Scientist: The target is the N-terminal half of MaoC dehydratase from Actinomycetes: MTVLTDQHRALIGVESEPRTSALPVSEELLRRFVHGVMEPDPVHWDHEVAAASKYGEVVAPPLFPMNSVRRAPGGPDPMDRLKDDPEDDGRLGGSQNGLPPLDLPFKRLLNGGTEAQFFQLAKIGDVITVRSKYLDISERQSRDGNPMVIVRVQTTYTNQDDDVLAVTTSSLIHR

The starting minibinder is: MSREERIEERQQKFIDRLQKENPDFTIEATRLDDDSYSVKVTSTNLSPEIIMLIIQIASRLFIRN

Predicted complex (target, then binder):
Amino acid sequence: MTVLTDQHRALIGVESEPRTSALPVSEELLRRFVHGVMEPDPVHWDHEVAAASKYGEVVAPPLFPMNSVRRAPGGPDPMDRLKDDPEDDGRLGGSQNGLPPLDLPFKRLLNGGTEAQFFQLAKIGDVITVRSKYLDISERQSRDGNPMVIVRVQTTYTNQDDDVLAVTTSSLIHR
Amino acid sequence: MSREERIEERQQKFIDRLQKENPDFTIEATRLDDDSYSVKVTSTNLSPEIIMLIIQIASRLFIRN
């Protein structure tokens, strides 16, 4: 029996409203992130090292845009919620990526993995904008012949000049 | 060894342990063009936070080189 309805399929291609970081990238925000993820490369905080690098200036680590929207001033830390919600990718808004809800009749939700494409690193002063999209919603059968639905969400991170910094695609498996 | 090298060694041991403990765990890192690359992590047992941390670590291959 087919689990996906026309209403589910109509969500394919739907995009979230854009969400913009509350603060521009700053040395303080960058330093906090560097320490939080134990980033070893001094190009991400040392101005002399960065000036001598291929970047010519301090650049944020690749994951920084994904973290920059989740830390609105005075708000709760979204990272504390990641442990309990596989759809929560750590961005501002927690369990909501700004997409309409997708109700499926399954008991389990598994992480199907993430692909990240990186195009350029954020810089001090950048303002990050995040948009998410239901890239695909497909029904498949497990090895045991049981139905499952795979939901792929694409998230795009841009700077104030509409340059693409990164694009992630995360898969969630309902079964 | 330097602080950076100690951190890198700890991060590599972390990834090695995850691969041993999670048989469906994969990492694929691919250069797309001169200035862009892709890192793909697959696992059904790892949290999104851990997957993103692995992506961060693996991306180092393209940042310093």

Where do they meet?

Colleague: The structures and binding effects here are all predictions, not measurements. Binder Y37, V39 and V41 pair backbones with target strand residues F118, A116 and T114. The binder's second helix covers a hydrophobic patch around target P62 and L63, and both binder helices reach the target's acidic E39–P40–D41 loop.

Scientist: What verdict would you give the binder mutations T44L and R64N?

Colleague: Unfavourable; predicted binding goes down. Binder position 64 trades its salt bridge with target D41 for a hydrogen bond, probably a weaker attraction, while L44 only grazes the target.

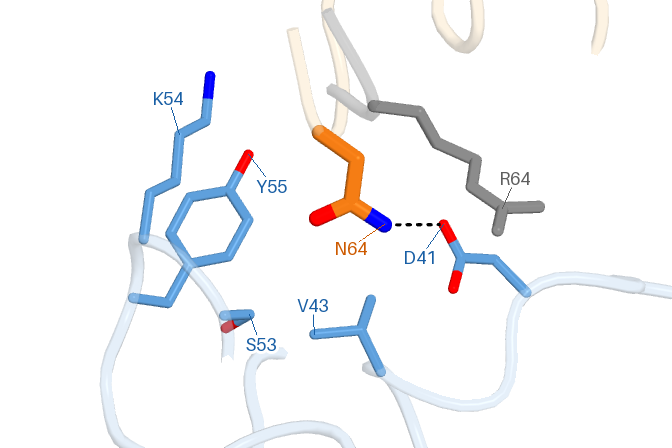
R64N near target D41, with the old side chain gray, the new one orange and target residues blue. The close-ups each come from a single predicted structure, whose polar contacts are dashed; some don't hold up in repeat predictions, and the text doesn't count them.

Scientist: How's binding affected by S43N, I55V and R60E?

Colleague: Very negatively, in the prediction. Binder E60 puts negative charge beside target E39 and D41, and the shorter V55 loses target T114 and A116. Either could help explain why the pose shifts. Binder N43 makes no lasting contact.

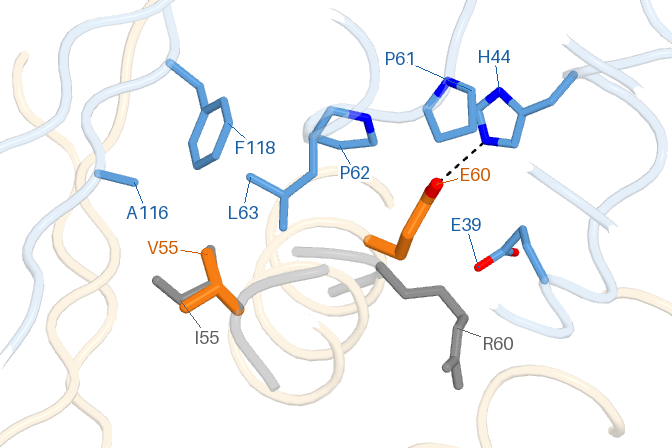
I55V and R60E with target E39, H44, L63 and F118.

Scientist: State how K40Q, L46F and R60F alter the interaction.

Colleague: The modelled interaction is diminished. All three keep their contacts, so the cause is unclear, though removing two positive charges near target E115 and the acidic loop may hurt.

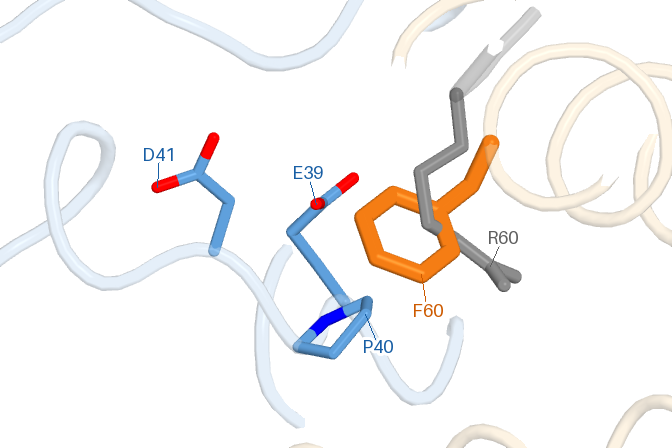
R60F beside target E39, P40 and D41.

Scientist: Evaluate the effect of F25L, L32F and P48Q on affinity.

Colleague: Predicted affinity increases, and this variant becomes the parent sequence. Binder Q48 hydrogen-bonds to target N111 and T114, which proline's side chain cannot do. Binder F32 still rests against target Q117, and L25 has no stable target contact. No single mutation can take the credit.

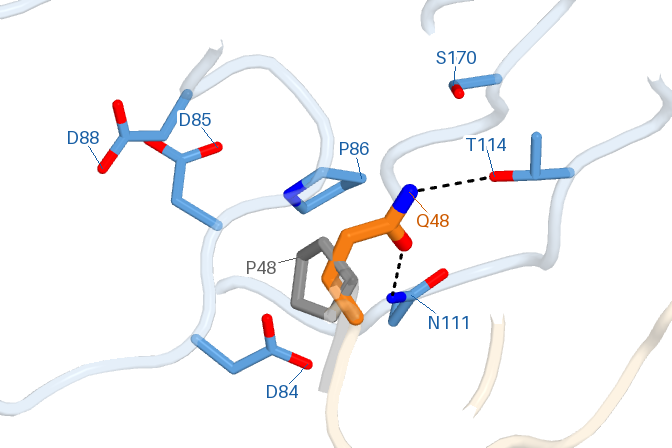
P48Q with target N111 and T114.

Scientist: I'm thinking about R10L, Y37Q and K40N. Worth it?

Colleague: Probably not; binding is predicted to fall below the new parent's. Strand pairing survives, but binder S36 and S38 lose target Q117, and position 10 stops brushing target M38. Two positive charges also go, which may matter.

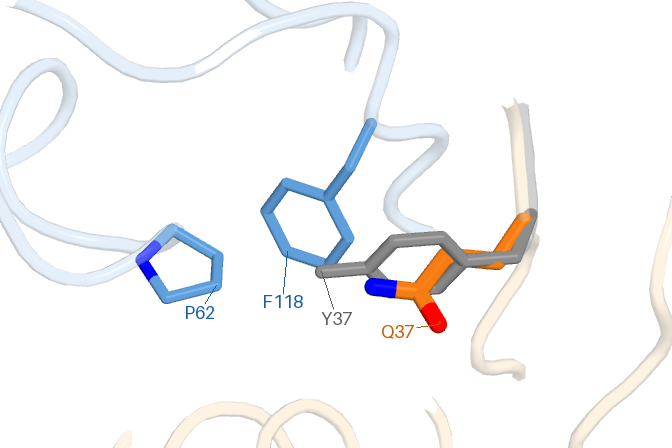
Y37Q near target P62 and F118.

Scientist: What's your verdict on E4M, S38R and M52L?

Colleague: Neutral; predicted binding is about flat, so the parent stays. Binder R38 turns a hydrogen bond with target E115 into a salt bridge, but L52 loses target T114 and binder S36 loses its bond to target Q117. These may cancel.

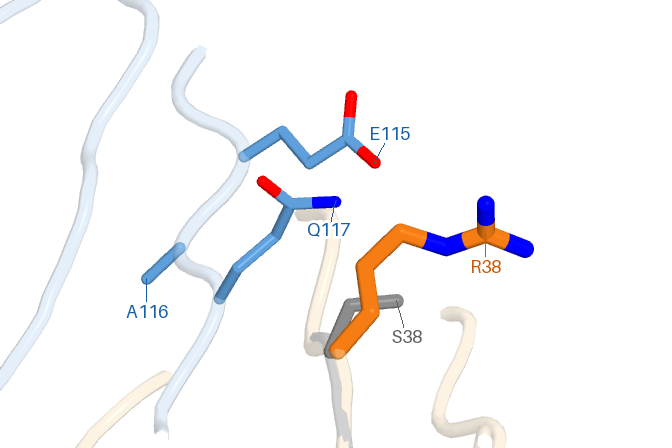
S38R beside target E115 and Q117.

Scientist: How's binding affected by S59A and I63V?

Colleague: Positively, by prediction, and both join the parent sequence. Binder A59 keeps target P62 and F118 while shedding a hydroxyl, which plausibly suits those nonpolar neighbours. Binder V63 retains target P62 and adds Y55 and L121, with a backbone hydrogen bond to that tyrosine. Smaller side chains may let the helix settle closer.

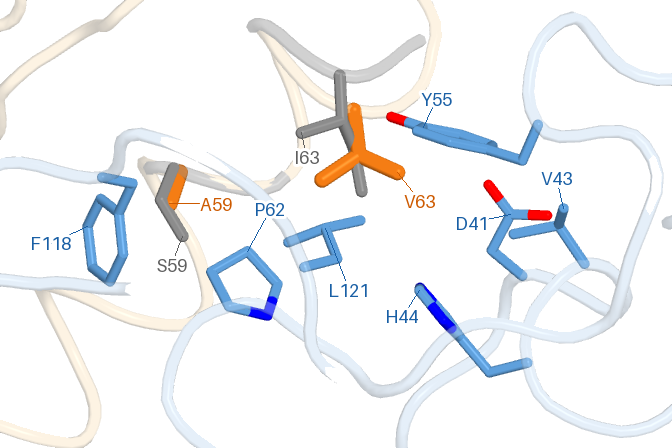
S59A and I63V among target Y55, P62, F118 and L121.

Scientist: How do Y37L and T44N alter the interaction?

Colleague: They leave the computed interaction about the same. Binder L37 keeps its backbone bond to target F118 but loses the side-chain contact; binder F62 now meets that residue, perhaps compensating. Binder position 44 remains peripheral.

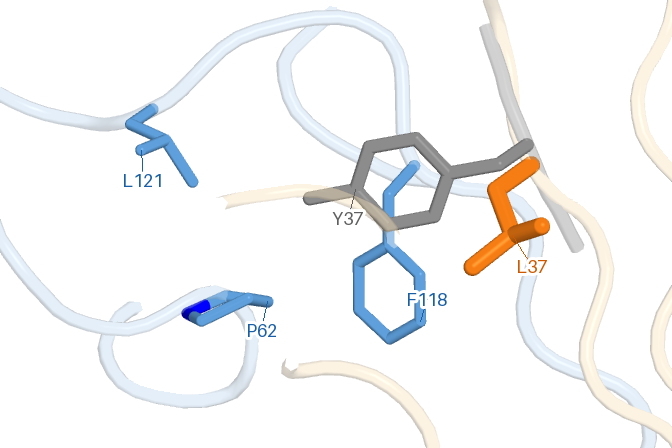
Y37L near target F118 and L121.

Scientist: Evaluate S38R with R60H.

Colleague: Predicted affinity decreases. Binder R38 gains a salt bridge to target E115, but H60 loses the one that R60 makes with target E39 in this parent. Histidine, shorter and mostly uncharged, seems a poor substitute.

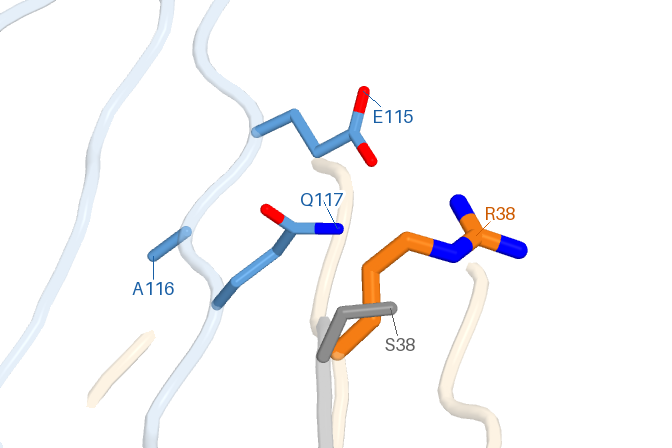
S38R with target E115, A116 and Q117.

Scientist: Are F32Y and Q48E worth it?

Colleague: Not for binding; little change is expected. Binder Y32 still lies against target Q117. Binder E48 gives up the hydrogen bonds to target N111 and T114, which suggests they are dispensable.

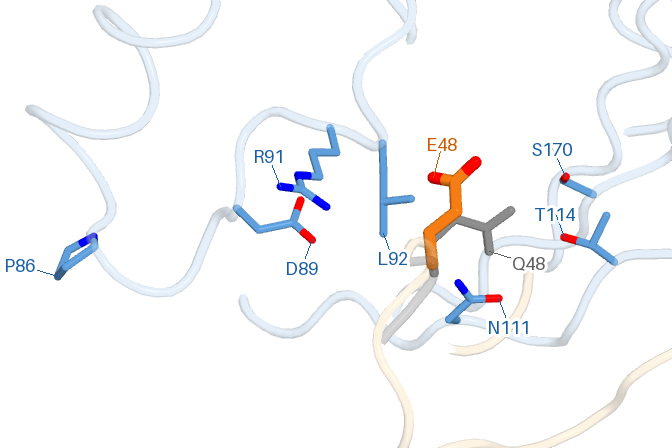
Q48E near target R91, N111 and T114.

Scientist: What verdict would you give I7V and S38R?

Colleague: Strongly unfavourable; predicted binding drops sharply. Binder V7 loses target M38, binder E8 loses target P40, and binder V63 loses its bond to target Y55. The salt bridge to target E115 forms again, but apparently cannot offset the loosened helices.

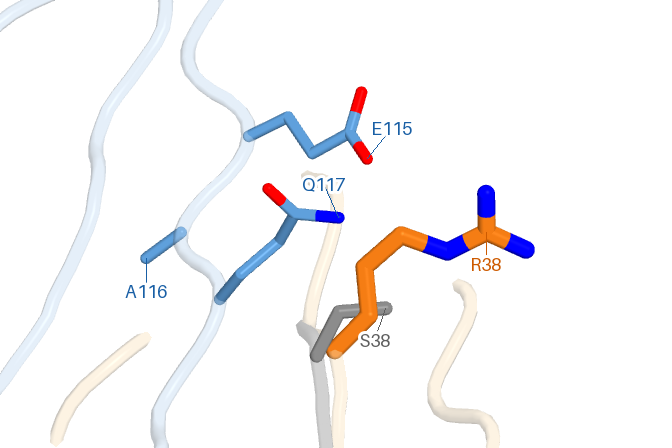
S38R facing target E115 and Q117.

Scientist: How's binding affected by A29V, Y37L and R64H?

Colleague: It isn't, really, in the prediction. Binder H64 replaces the salt bridge to target D41 with a hydrogen bond and close contact. Binder F62 again meets target F118 as L37's side chain lets go, and binder V29 stays off the interface.

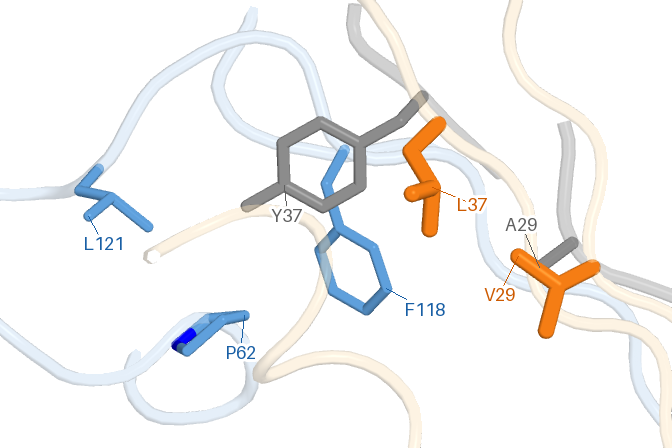
Y37L and A29V with target P62, F118 and L121.

Scientist: State how S36F, Y37V and Q56Y alter the interaction.

Colleague: The modelled interaction is greatly diminished. Binder F36 loses serine's hydrogen bond to target Q117, and position 37 keeps only its backbone bond to target F118. Binder Y56 bonds to target E39 but loses target F33; its ring may fit that pocket poorly.

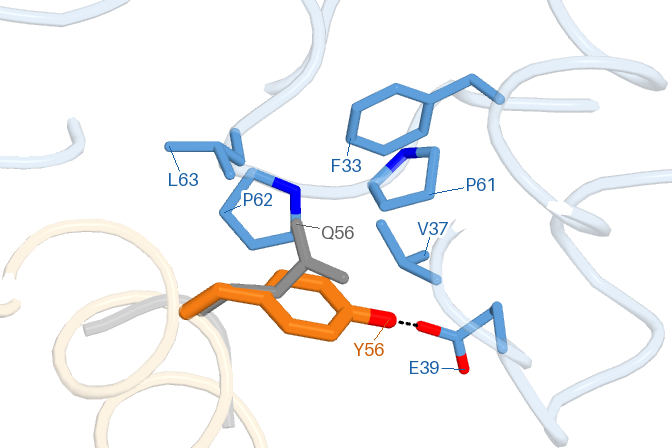
Q56Y among target F33, V37, E39 and L63.

Scientist: Evaluate E4R, Q11H and Q48Y.

Colleague: No discernible effect on predicted affinity. Binder R4 gains a salt bridge with target D41, while H11 and Y48 give up hydrogen bonds to target M38, N111 and T114. Better charge pairing may balance those losses.

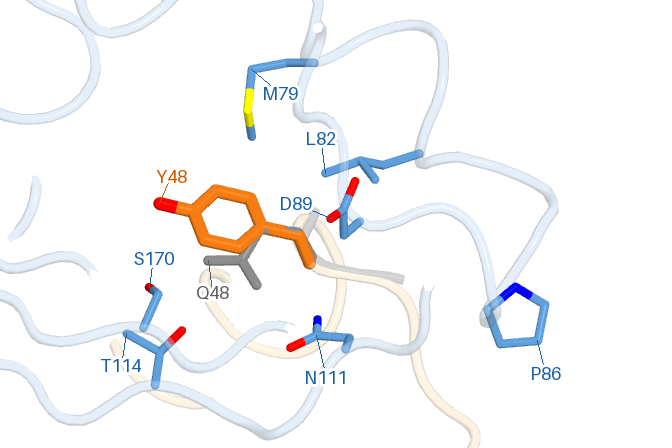
Q48Y near target D89, N111, T114 and S170.

Scientist: I'm considering E4K, Y37L and V41L. Worth it?

Colleague: Probably not; binding is predicted to fall. Binder K4 adds contact with target D41, but binder F32 and S38 lose target Q117, and binder M52 loses target T114. Since Y37L is tolerated elsewhere, V41L is a suspect: its backbone bond persists, but leucine is bulkier and favours strands less than valine.

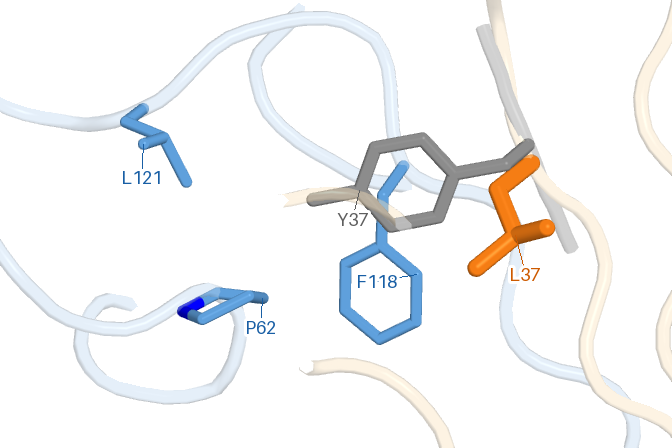
Y37L beside target P62 and F118.

Scientist: Your verdict on E4F, Y37H and L46S?

Colleague: Unfavourable; computed binding goes down. The pose shifts, and binder positions 4, 7 and 8 all leave target P40. Binder H37 keeps only its backbone bond to target F118. New bonds from S46's neighbours to target N111 apparently don't compensate.

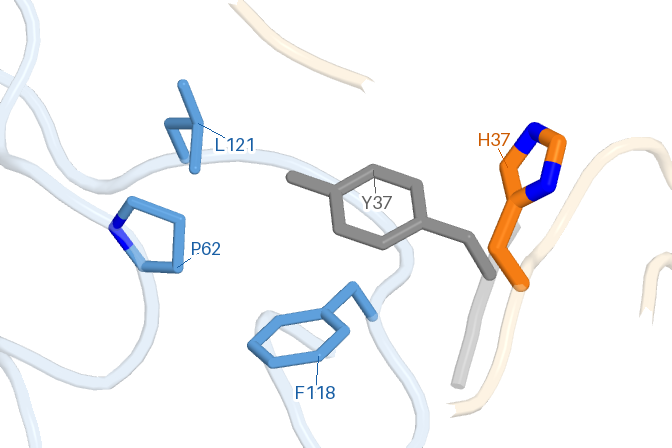
Y37H near target P62, F118 and L121.

Scientist: How's binding affected by E4M and Y37L?

Colleague: Hardly at all, by prediction. Binder M4 keeps target P40 and adds D41. Binder L37 loses side-chain contact with target F118, and binder F62 again appears to fill in.

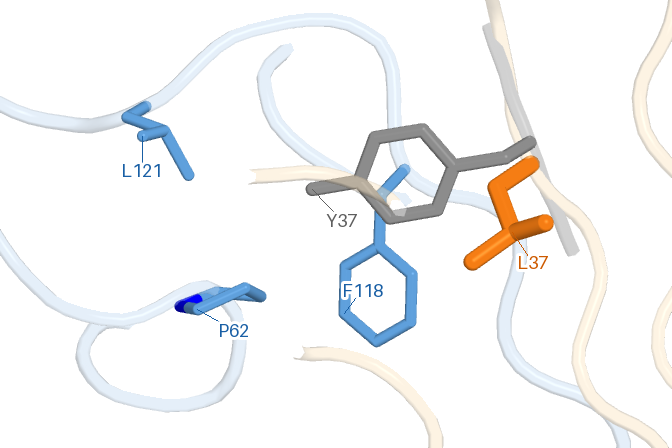
Y37L with target F118 and L121.

Scientist: How do F32V and D34E alter the interaction?

Colleague: The predicted interaction is essentially unaltered. Neither new residue holds a target contact, and binder S36 and S38 also release target Q117. Losing that residue alone therefore seems insufficient to explain the earlier declines.

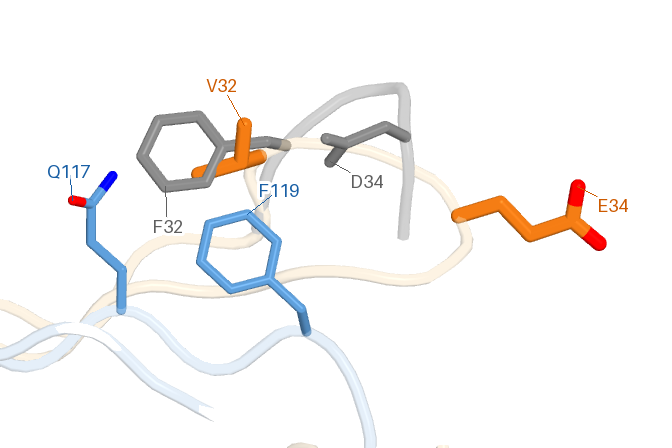
F32V and D34E near target Q117 and F119.

Scientist: Evaluate Y37I, S38N and V41L.

Colleague: Predicted affinity decreases greatly. Backbone pairing persists and binder N38 still bonds to target E115, but contacts with target Q117 go. Binder M52 loses target T114, as in the other V41L variant. The contacts don't fully explain so large a fall.

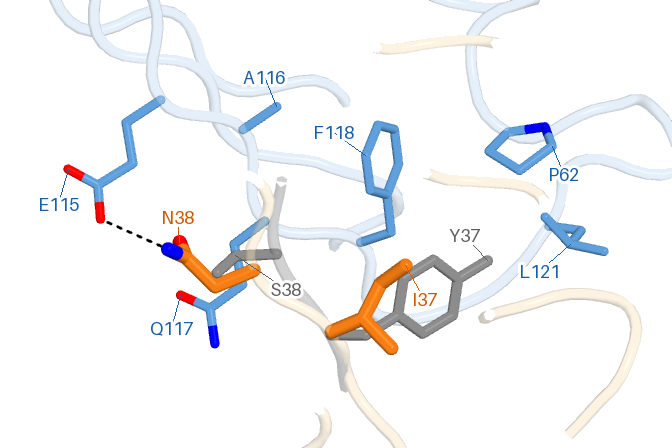
Y37I and S38N with target E115, Q117 and F118.

Scientist: Which design comes out best overall?

Colleague: The one carrying F25L, L32F, P48Q, S59A and I63V. It has a confidently modelled interface and is predicted to bind far better than the start: MSREERIEERQQKFIDRLQKENPDLTIEATRFDDDSYSVKVTSTNLSQEIIMLIIQIAARLFVRN

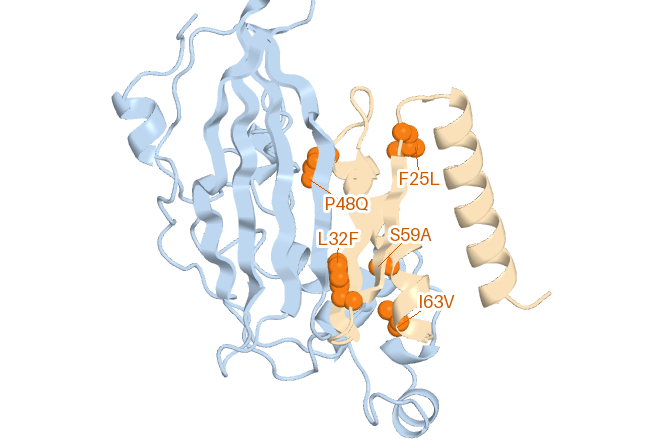
The final complex, with the target pale blue, the binder pale orange and side chains that differ from the start as orange spheres.

Scientist: So what does this target want from a binder?

Colleague: The predictions favour a strand that pairs with target T114, A116 and F118 through binder positions 41, 39 and 37, with valine at 41 and tyrosine or leucine at 37. Beside it, they favour binder M52, I55 and Q56 over the hydrophobic patch, and compact, nonpolar A59 and V63 around target P62. At the acidic loop, they favour binder R60 facing target E39, arginine or possibly histidine at 64 facing target D41, and binder I7 against target M38 and P40. Binder positions 32 and 48 look permissive.

They disfavour variants that replace R60, especially with an acid, shorten I7 or I55, or add bulk at binder position 41 or 56, and S38R's extra salt bridge brings no evident gain. These are inferences, since every mutation comes in combination with others.